Interviewer: The target is an ABC transporter ATP-binding protein from Gammaproteobacteria: MDATSNSIVQAQGLEKRIDGPSGPLDILRGITLAVAPGESVAILGASGSGKSTLLGLLAGLDAPSAGEVRLLGENIGQLDEDGRAALRAGSVGFVFQSFQLLPALTALENVVLPLELNPAHDGLASTAITARAREALDQVGLAARAAHYPYQLSGGEQQRVAIARAIVDRPAVLFADEPTGNLDADTGTRIIDLLFRLAGSGDAGTGAAMVLVTHDPALAERCDRVIHLQDGILA

The starting nanobody, numbered sequentially along its chain, is: QVQLQESGGGLVQAGGSLRLSCAASGSIDDFHKIGWYRQAPGKQRELVAVIYNRKPVYADSVKGRFTISRDNAKNTVYLQMDSLRPEDTAVYYCNAALINGGIYQYWGQGTQVTVSS

Co-folded model of the target and the binder:
């Protein structure tokens, strides 16, 4: 029985296998790691190292083949998909390389969505929810673009909307999967600066823990700690 | 600083019902999670029913038989246990979690539920 744990994300002996044409393929081969509250951790690895797979398992988006994940103190292997979604609601945010904005929704509507999906807000008026989403858009410098759809936004602007969406409900942990991978170097630097400012422990930040997956060592060095992943094993 | 006090445990025949209560010393709306875990002798503590951000979540073994609810005015969480089975015999613990710069969990002392065949 574990005593009090000071980890917001924890993996113990985590494995992931998939069926390939030539038999089982081991993507992750026994990953043990922990992330403290408010800590930023980079998972640095090359393409094919398993870093995006690992992030999905830590976030409860996929099930491991073996081992255990604890997210927000809860063994998520004991939860079905509805339970994992309930756990993530309001407490977990995501920033993806491909932005993952819903193309049929405006920037504002994309940022509203996490608030609407969180049952804790069922008693709030829609005007209050919209006001919070507008505040988040303002924090990323896109108040004037609230009515624009993703196709009308640059890659940098789309990622700013995604960051606003990720932070709007003030999550305890953020998962970022190659957040600058589709951006030029200058835009990427500004996006990373924004992400660390809004997620970090400073006056403007939420104080969220962050798990950042990247192949870029310079980006990884921005985090409090760097974990190297190679061929499904921590190096 | 948060205190949780369980009540309502006892001995009951299979097929019977019990209602557990957990009174909190502070507002239960502030918790990220509040609910019930149980531990049978020689087994690991397991989730029974918890409320995450006002959404109840149940273990598969109790779905349809147990109902978690809360009364915010009384700062109390309830577990209605119907159609009890001998395998439900355990110490039932109230648990709450607060996320504020860290994960802070609070546990009650536990209340014994014994289901006789």
């Amino acid at each position: 029985m574990d005593a009090t744990s000071n980890s917001i994300v924890q993996a113990q002996g985590l494995e992931k296998r998939i069926d390939g044409p030539s038999g089982p393929l081991d993507i992750l081969r026994g990953i043990t790691l922990a992330v403290a509250p408010g800590e930023s951790v980079a998972i640095l690895g090359a393409s094919g190292s398993g870093k995006s797979t690992l992030l999905g398992l830590l976030a409860g988006l996929d099930a491991p083949s073996a081992g255990e994940v604890r997210l927000l103190g809860e063994n998520i292997g004991q939860l079905d998909e509805d339970g994992r979604a309930a756990l993530r609601a309001g407490s977990v945010g995501f920033v993806f390389q491909s932005f993952q904005l819903l193309p049929a929704l405006t920037a504002l509507e994309n940022v509203v969505l996490p608030l609407e999906l969180n049952p804790a807000h069922d008693g709030l008026a829609s005007t209050a929810i919209t006001a919070r989403a507008r505040e988040a858009l303002d924090q990323v410098g896109l108040a004037a673009r609230a009515a624009h759809y993703p196709y009308q936004l640059s890659g940098g602007e789309q990622q700013r909307v995604a960051i606003a969406r990720a932070i709007v409900d003030r999550p305890a942990v953020l998962f970022a999967d190659e957040p600058t991978g589709n951006l030029d170097a200058d835009t990427g630097t500004r996006i990373i600066d924004l992400l660390f400012r809004l997620a970090g422990s400073g006056d403007a930040g939420t104080g969220a823990a962050m798990v950042l997956v990247t192949h870029d060592p310079a980006l990884a060095e921005r985090c409090d700690r760097v974990i190297h992943l190679q061929d499904g094993i921590l190096a | 600083q948060v205190q949780l006090q369980e009540s309502g445990g006892g001995l009951v025949q299979a097929g019977g019902s019990l209602r557990l209560s957990c009174a909190a010393s502070g507002s239960i709306d502030d918790f990220h999670k509040i609910g019930w875990y149980r531990q049978a002798p020689g087994k690991q503590r397991e989730l029974v029913a918890v409320i995450y951000n006002r959404k109840p979540v149940y273990a598969d073994s109790v779905k349809g038989r147990f109902t978690i609810s809360r009364d915010n005015a009384k700062n109390t969480v309830y577990l209605q246990m119907d159609s009890l089975r001998p395998e439900d015999t355990a110490v039932y613990y109230c648990n709450a979690a607060l996320i504020n710069g860290g994960i802070y969990q609070y546990w009650g002392q536990g209340t014994q539920v014994t289901v006789s065949s």

Designer: All structures and binding effects here are computed, not measured.

Interviewer: What does Arg54Thr do in the binder's CDR2?

Designer: It is predicted to destabilize the complex greatly. Arg54 only grazes target Pro119 and Ala120, yet with threonine no reliable binding arrangement emerges. Such light contacts don't explain so large a loss.

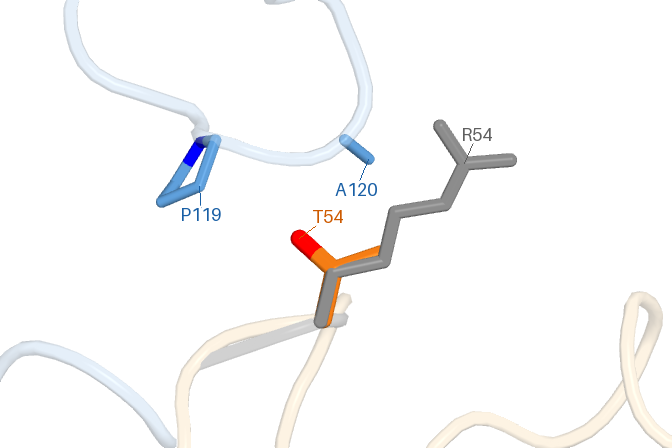
Arg54Thr near target Pro119 and Ala120, with the old side chain gray, the new one orange and target residues blue. These views use one predicted model apiece and draw its polar contacts as dashes; the text follows the consensus of the predictions, so the two can differ.

Interviewer: What about Gly101Leu with Ile103Leu, in CDR3?

Designer: The pair underperforms badly in silico. Gly101 brushes target Pro37 and Ile103 rests against target Ile8 and Leu72, whereas the mutant's placement is uncertain. Replacing glycine may restrict the loop, but either mutation could be responsible.

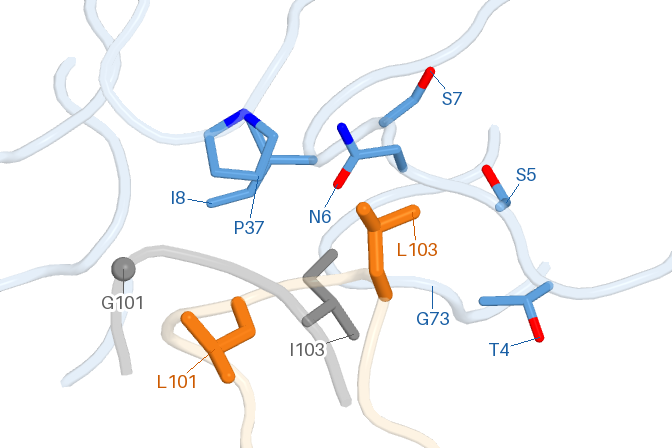
Gly101Leu and Ile103Leu overlaid on the earlier pose, near target Ile8 and Pro37.

Interviewer: And Tyr52Trp, Asn53Ile and Lys55Asp, all in CDR2?

Designer: This design is predicted to bind far more weakly. Tyr52 hydrogen-bonds to target Glu74 and lies against Ala86 and Leu87, while Asn53 hydrogen-bonds to the backbone of target Ala89. Lys55 skims target Asp82, which aspartate might repel. With all three replaced, no convincing complex forms, and the blame can't be divided.

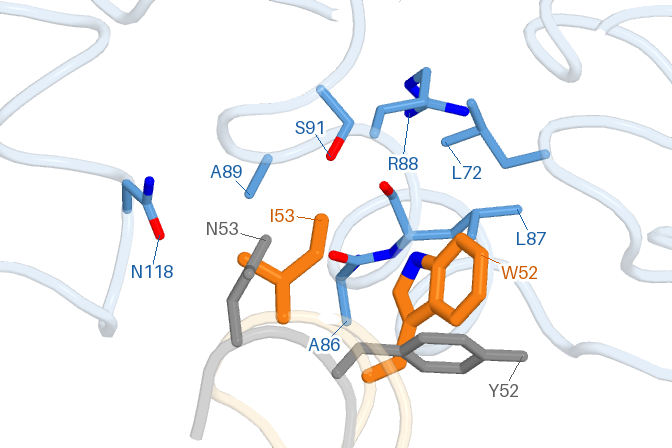
Tyr52Trp and Asn53Ile overlaid on the earlier pose, near target Ala86, Leu87 and Ala89.

Interviewer: How does Asn53Leu fare alone?

Designer: The modelled interface deteriorates sharply, leaving no dependable fit. Leucine is close to asparagine in size, but its side chain cannot hydrogen-bond to target Ala89, so that bond probably matters.

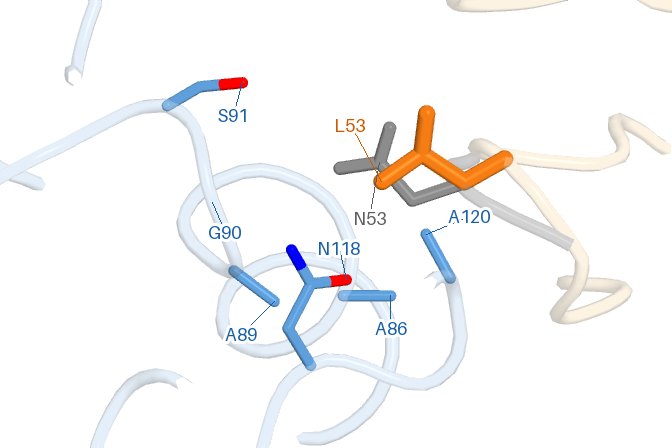
Asn53Leu near target Ala89 and Ala120.

Interviewer: What happens with Arg54Lys in CDR2, plus Asn100Gly and Ile103Leu in CDR3?

Designer: They are predicted to stabilize the complex, and all three carry forward in the best design so far. Lys54 grazes the same target residues as arginine, and neither residue at 100 makes lasting contact. Leu103 keeps target Leu72 but loses Ile8. These contacts don't account for the gain, though Leu103's presence makes Gly101Leu the likelier culprit earlier.

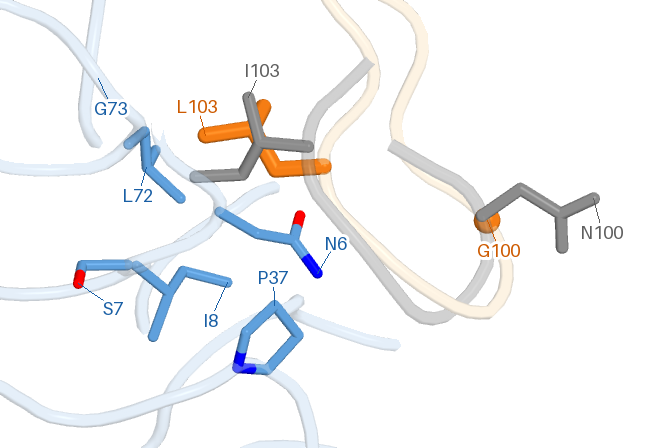
Asn100Gly and Ile103Leu near target Ile8 and Leu72.

Interviewer: On that background, what does Tyr106Pro do at the end of CDR3?

Designer: Predicted binding is much weaker, with no clear docking position. Tyr106 hardly reaches target Asp2, so the cause may lie in the binder's own shape.

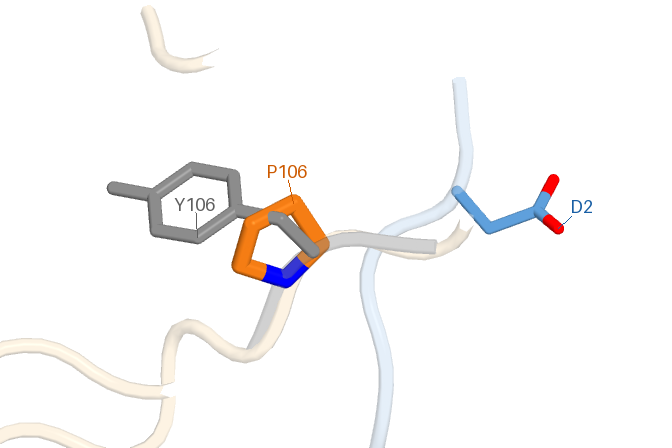
Tyr106Pro overlaid on the earlier pose, near target Asp2.

Interviewer: And Gln105Asn next door?

Designer: It underperforms heavily in silico. Gln105 lightly touches target Asp2, Ala3, Thr4 and Gly73, while the asparagine design has no trustworthy placement. The amide remains, so the shorter reach may matter.

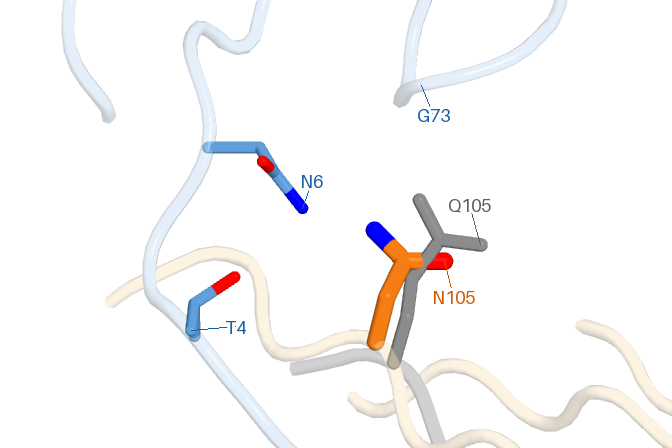
Gln105Asn near target Thr4 and Gly73.

Interviewer: What about Tyr106Trp?

Designer: The modelled interface deteriorates severely, and the binder's position becomes uncertain. Since both proline and a larger aromatic ring fare poorly, tyrosine may support the loop in a way its faint contact with target Asp2 doesn't reveal.

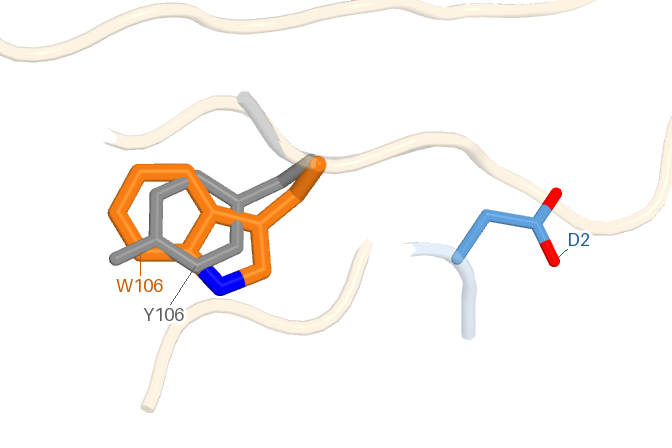
Tyr106Trp overlaid on the earlier pose, near target Asp2.

Interviewer: What comes of His32Tyr in CDR1 with Leu103Ala in CDR3?

Designer: Together they are predicted to destabilize the complex strongly. His32 hydrogen-bonds to target Ser91 and Leu103 covers target Leu72, but the mutant finds no credible fit. Alanine may be too small to reach Leu72, although tyrosine could also be at fault.

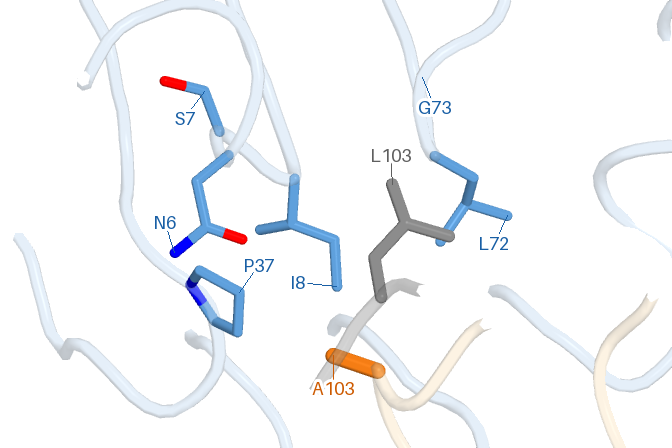
Leu103Ala near target Ile8 and Leu72.

Interviewer: And His32Leu by itself?

Designer: It is predicted to bind much more weakly, without a well-defined complex. Leucine gives up both the flat ring and the ability to hydrogen-bond to target Ser91, and either loss could matter.

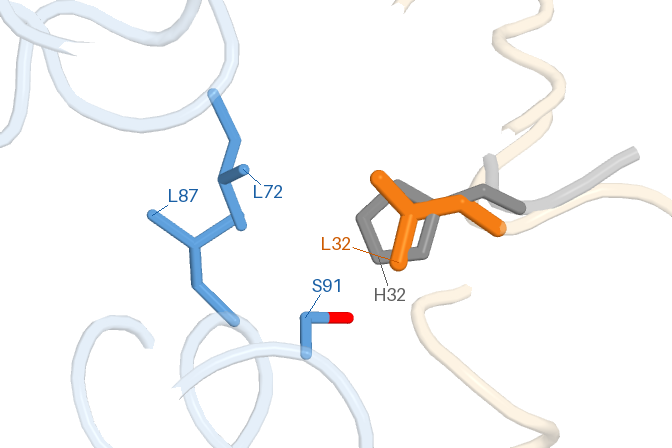
His32Leu near target Leu72, Leu87 and Ser91.

Interviewer: How about His32Phe?

Designer: The modelled interface improves, making this the best design so far. Phe32 trades the bond to target Ser91 for nonpolar contact with target Leu72, so that bond is dispensable. Given leucine's result, a flat ring seems to suit this spot better than hydrophobicity alone.

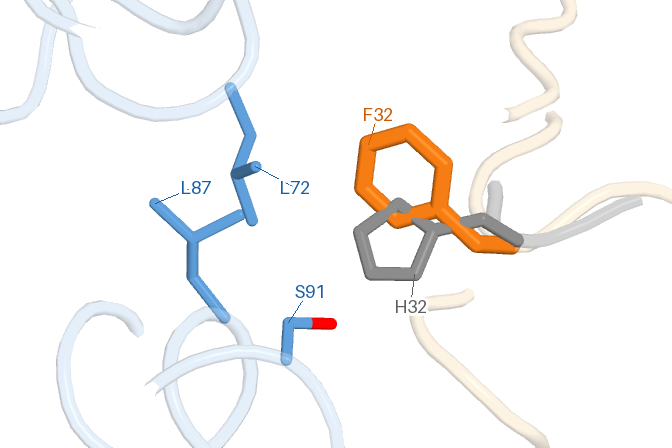
His32Phe near target Leu72, Leu87 and Ser91.

Interviewer: What if Phe32His and Gly100Asn are combined with Gln105Asn?

Designer: That design underperforms by a wide margin in silico. His32 regains target Ser91 but gives up Leu72, and position 100 still makes no stable contact. Gln105 in the best design so far has a backbone-to-backbone hydrogen bond with target Ala3, whereas Asn105 merely brushes that stretch. Both changes in contact may contribute.

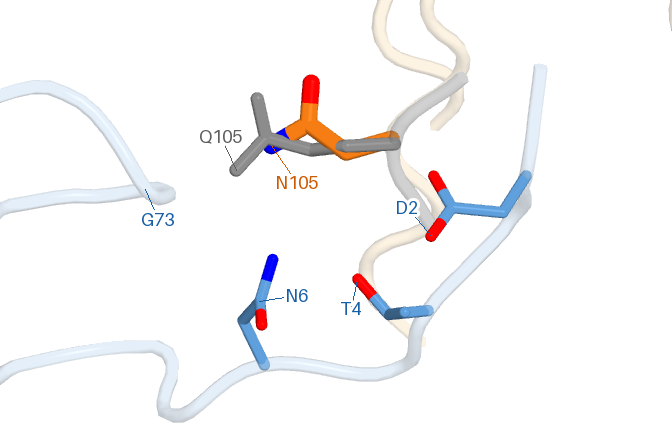
Gln105Asn near target Asp2, Thr4 and Asn6.

Interviewer: What does Tyr52Thr do in CDR2?

Designer: It is predicted to destabilize the complex severely, and no reliable arrangement remains. Threonine keeps a hydroxyl, but is probably too short to bond to target Glu74 while covering the helical Ala86 and Leu87, as tyrosine does.

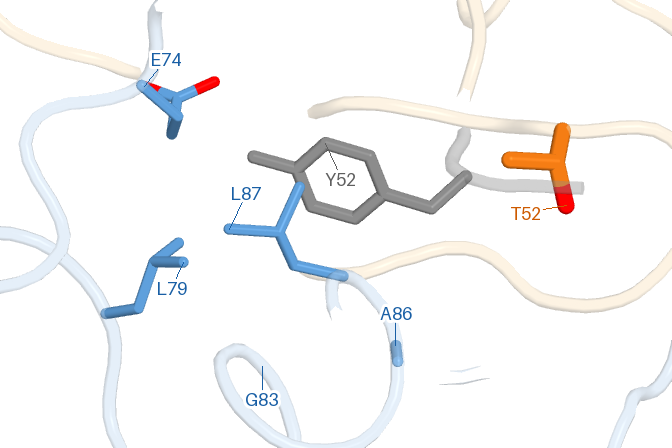
Tyr52Thr overlaid on the earlier pose, near target Glu74, Ala86 and Leu87.

Interviewer: And the reversal Lys54Arg?

Designer: Predicted binding is essentially unchanged, so lysine stays. Lys54 now leans on target Ala120, while arginine leans on Pro119. Considering threonine's result, a long, positively charged side chain of either kind seems to serve.

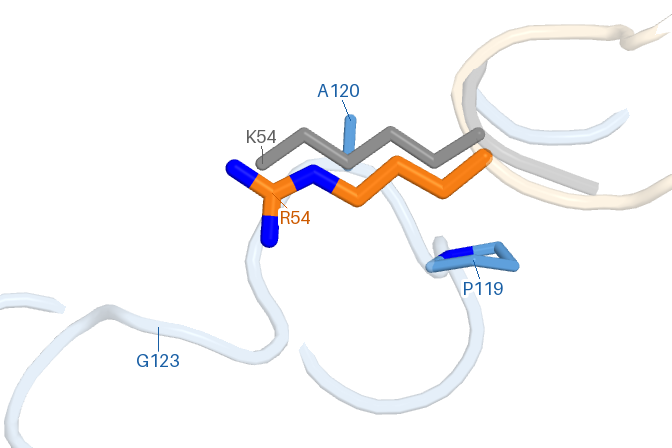
Lys54Arg near target Pro119 and Ala120.

Interviewer: What about Gly101Val, Leu103Ser and Gln105Leu in CDR3?

Designer: The modelled interface deteriorates drastically, with no convincing placement. Valine may crowd the loop near target Pro37, serine offers little nonpolar surface to target Leu72, and leucine might disturb the backbone pairing with target Ala3. Their effects can't be separated.

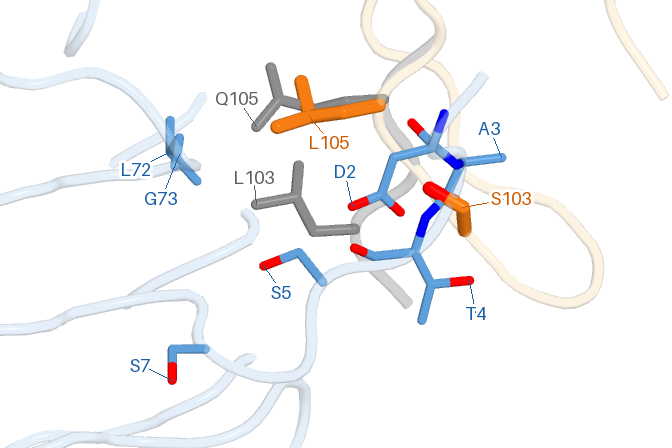
Leu103Ser and Gln105Leu overlaid on the earlier pose, near target Ala3 and Leu72.

Interviewer: How do Ile34Val in CDR1 and Ile99Leu in CDR3 fare?

Designer: The pair outperforms the best design so far in silico, and both are kept. Neither residue at 34 steadily touches the target, and Leu99 sits against target Ala172 as isoleucine does. However, binder Phe32 gains contact with target Leu87. A subtle repacking may seat that ring better, though neither mutation alone can be credited.

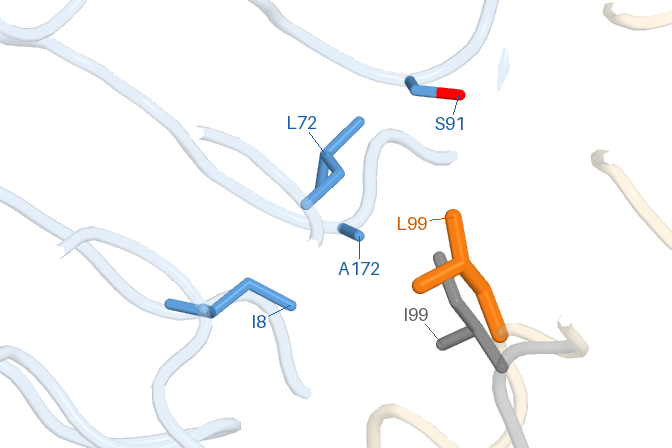
Ile99Leu near target Leu72 and Ala172.

Interviewer: And Leu99Phe with Leu103Glu?

Designer: This design is predicted to bind far more weakly and has no dependable fit. Phenylalanine may be too bulky where Leu99 meets target Ala172, and glutamate puts a charge where Leu103 meets hydrophobic target Leu72. Either could be enough.

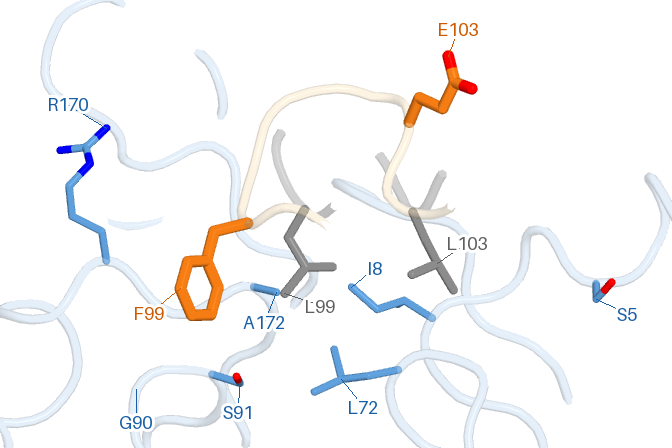
Leu99Phe and Leu103Glu near target Leu72 and Ala172.

Interviewer: Which design is best overall?

Designer: The one carrying His32Phe, Ile34Val, Arg54Lys, Ile99Leu, Asn100Gly and Ile103Leu. It is predicted to bind far more tightly than the start, with moderate confidence in the modelled interface.

Its sequence is: QVQLQESGGGLVQAGGSLRLSCAASGSIDDFFKVGWYRQAPGKQRELVAVIYNKKPVYADSVKGRFTISRDNAKNTVYLQMDSLRPEDTAVYYCNAALLGGGLYQYWGQGTQVTVSS

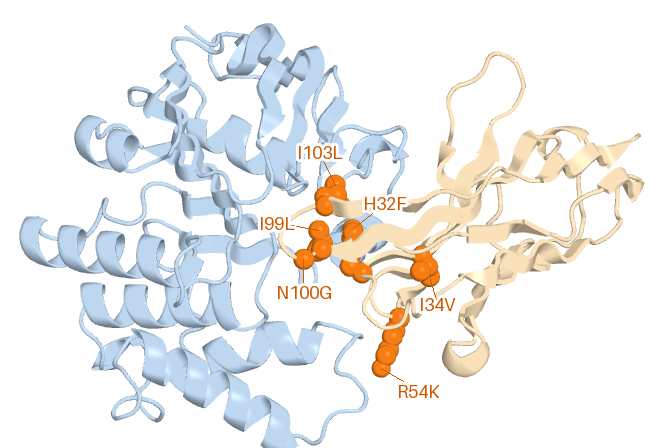
The final complex, with the target pale blue, the binder pale orange and side chains that differ from the start as orange spheres.

Interviewer: What does this target want from a binder?

Designer: The predictions favor nonpolar cover for target Leu72, Leu87 and Ala172, supplied by phenylalanine at binder position 32 and leucines at 99 and 103. In CDR2, they favor Tyr52 spanning target Glu74, Ala86 and Leu87, Asn53 bonding to the target's Ala89 backbone, and lysine or arginine at 54.

Other polar contacts persist but are never varied: binder Lys33 forms a salt bridge and Tyr37 a hydrogen bond with target Glu74, while binder Lys63 pairs with target Asp80.

The predictions disfavor leucine at 32 or 53, threonine at 52 or 54, and the replacements tried for Gln105 and Tyr106, despite Tyr106's slight contact. Larger residues at 101, phenylalanine at 99 and small or charged residues at 103 also look risky, though that evidence comes only from combined mutations.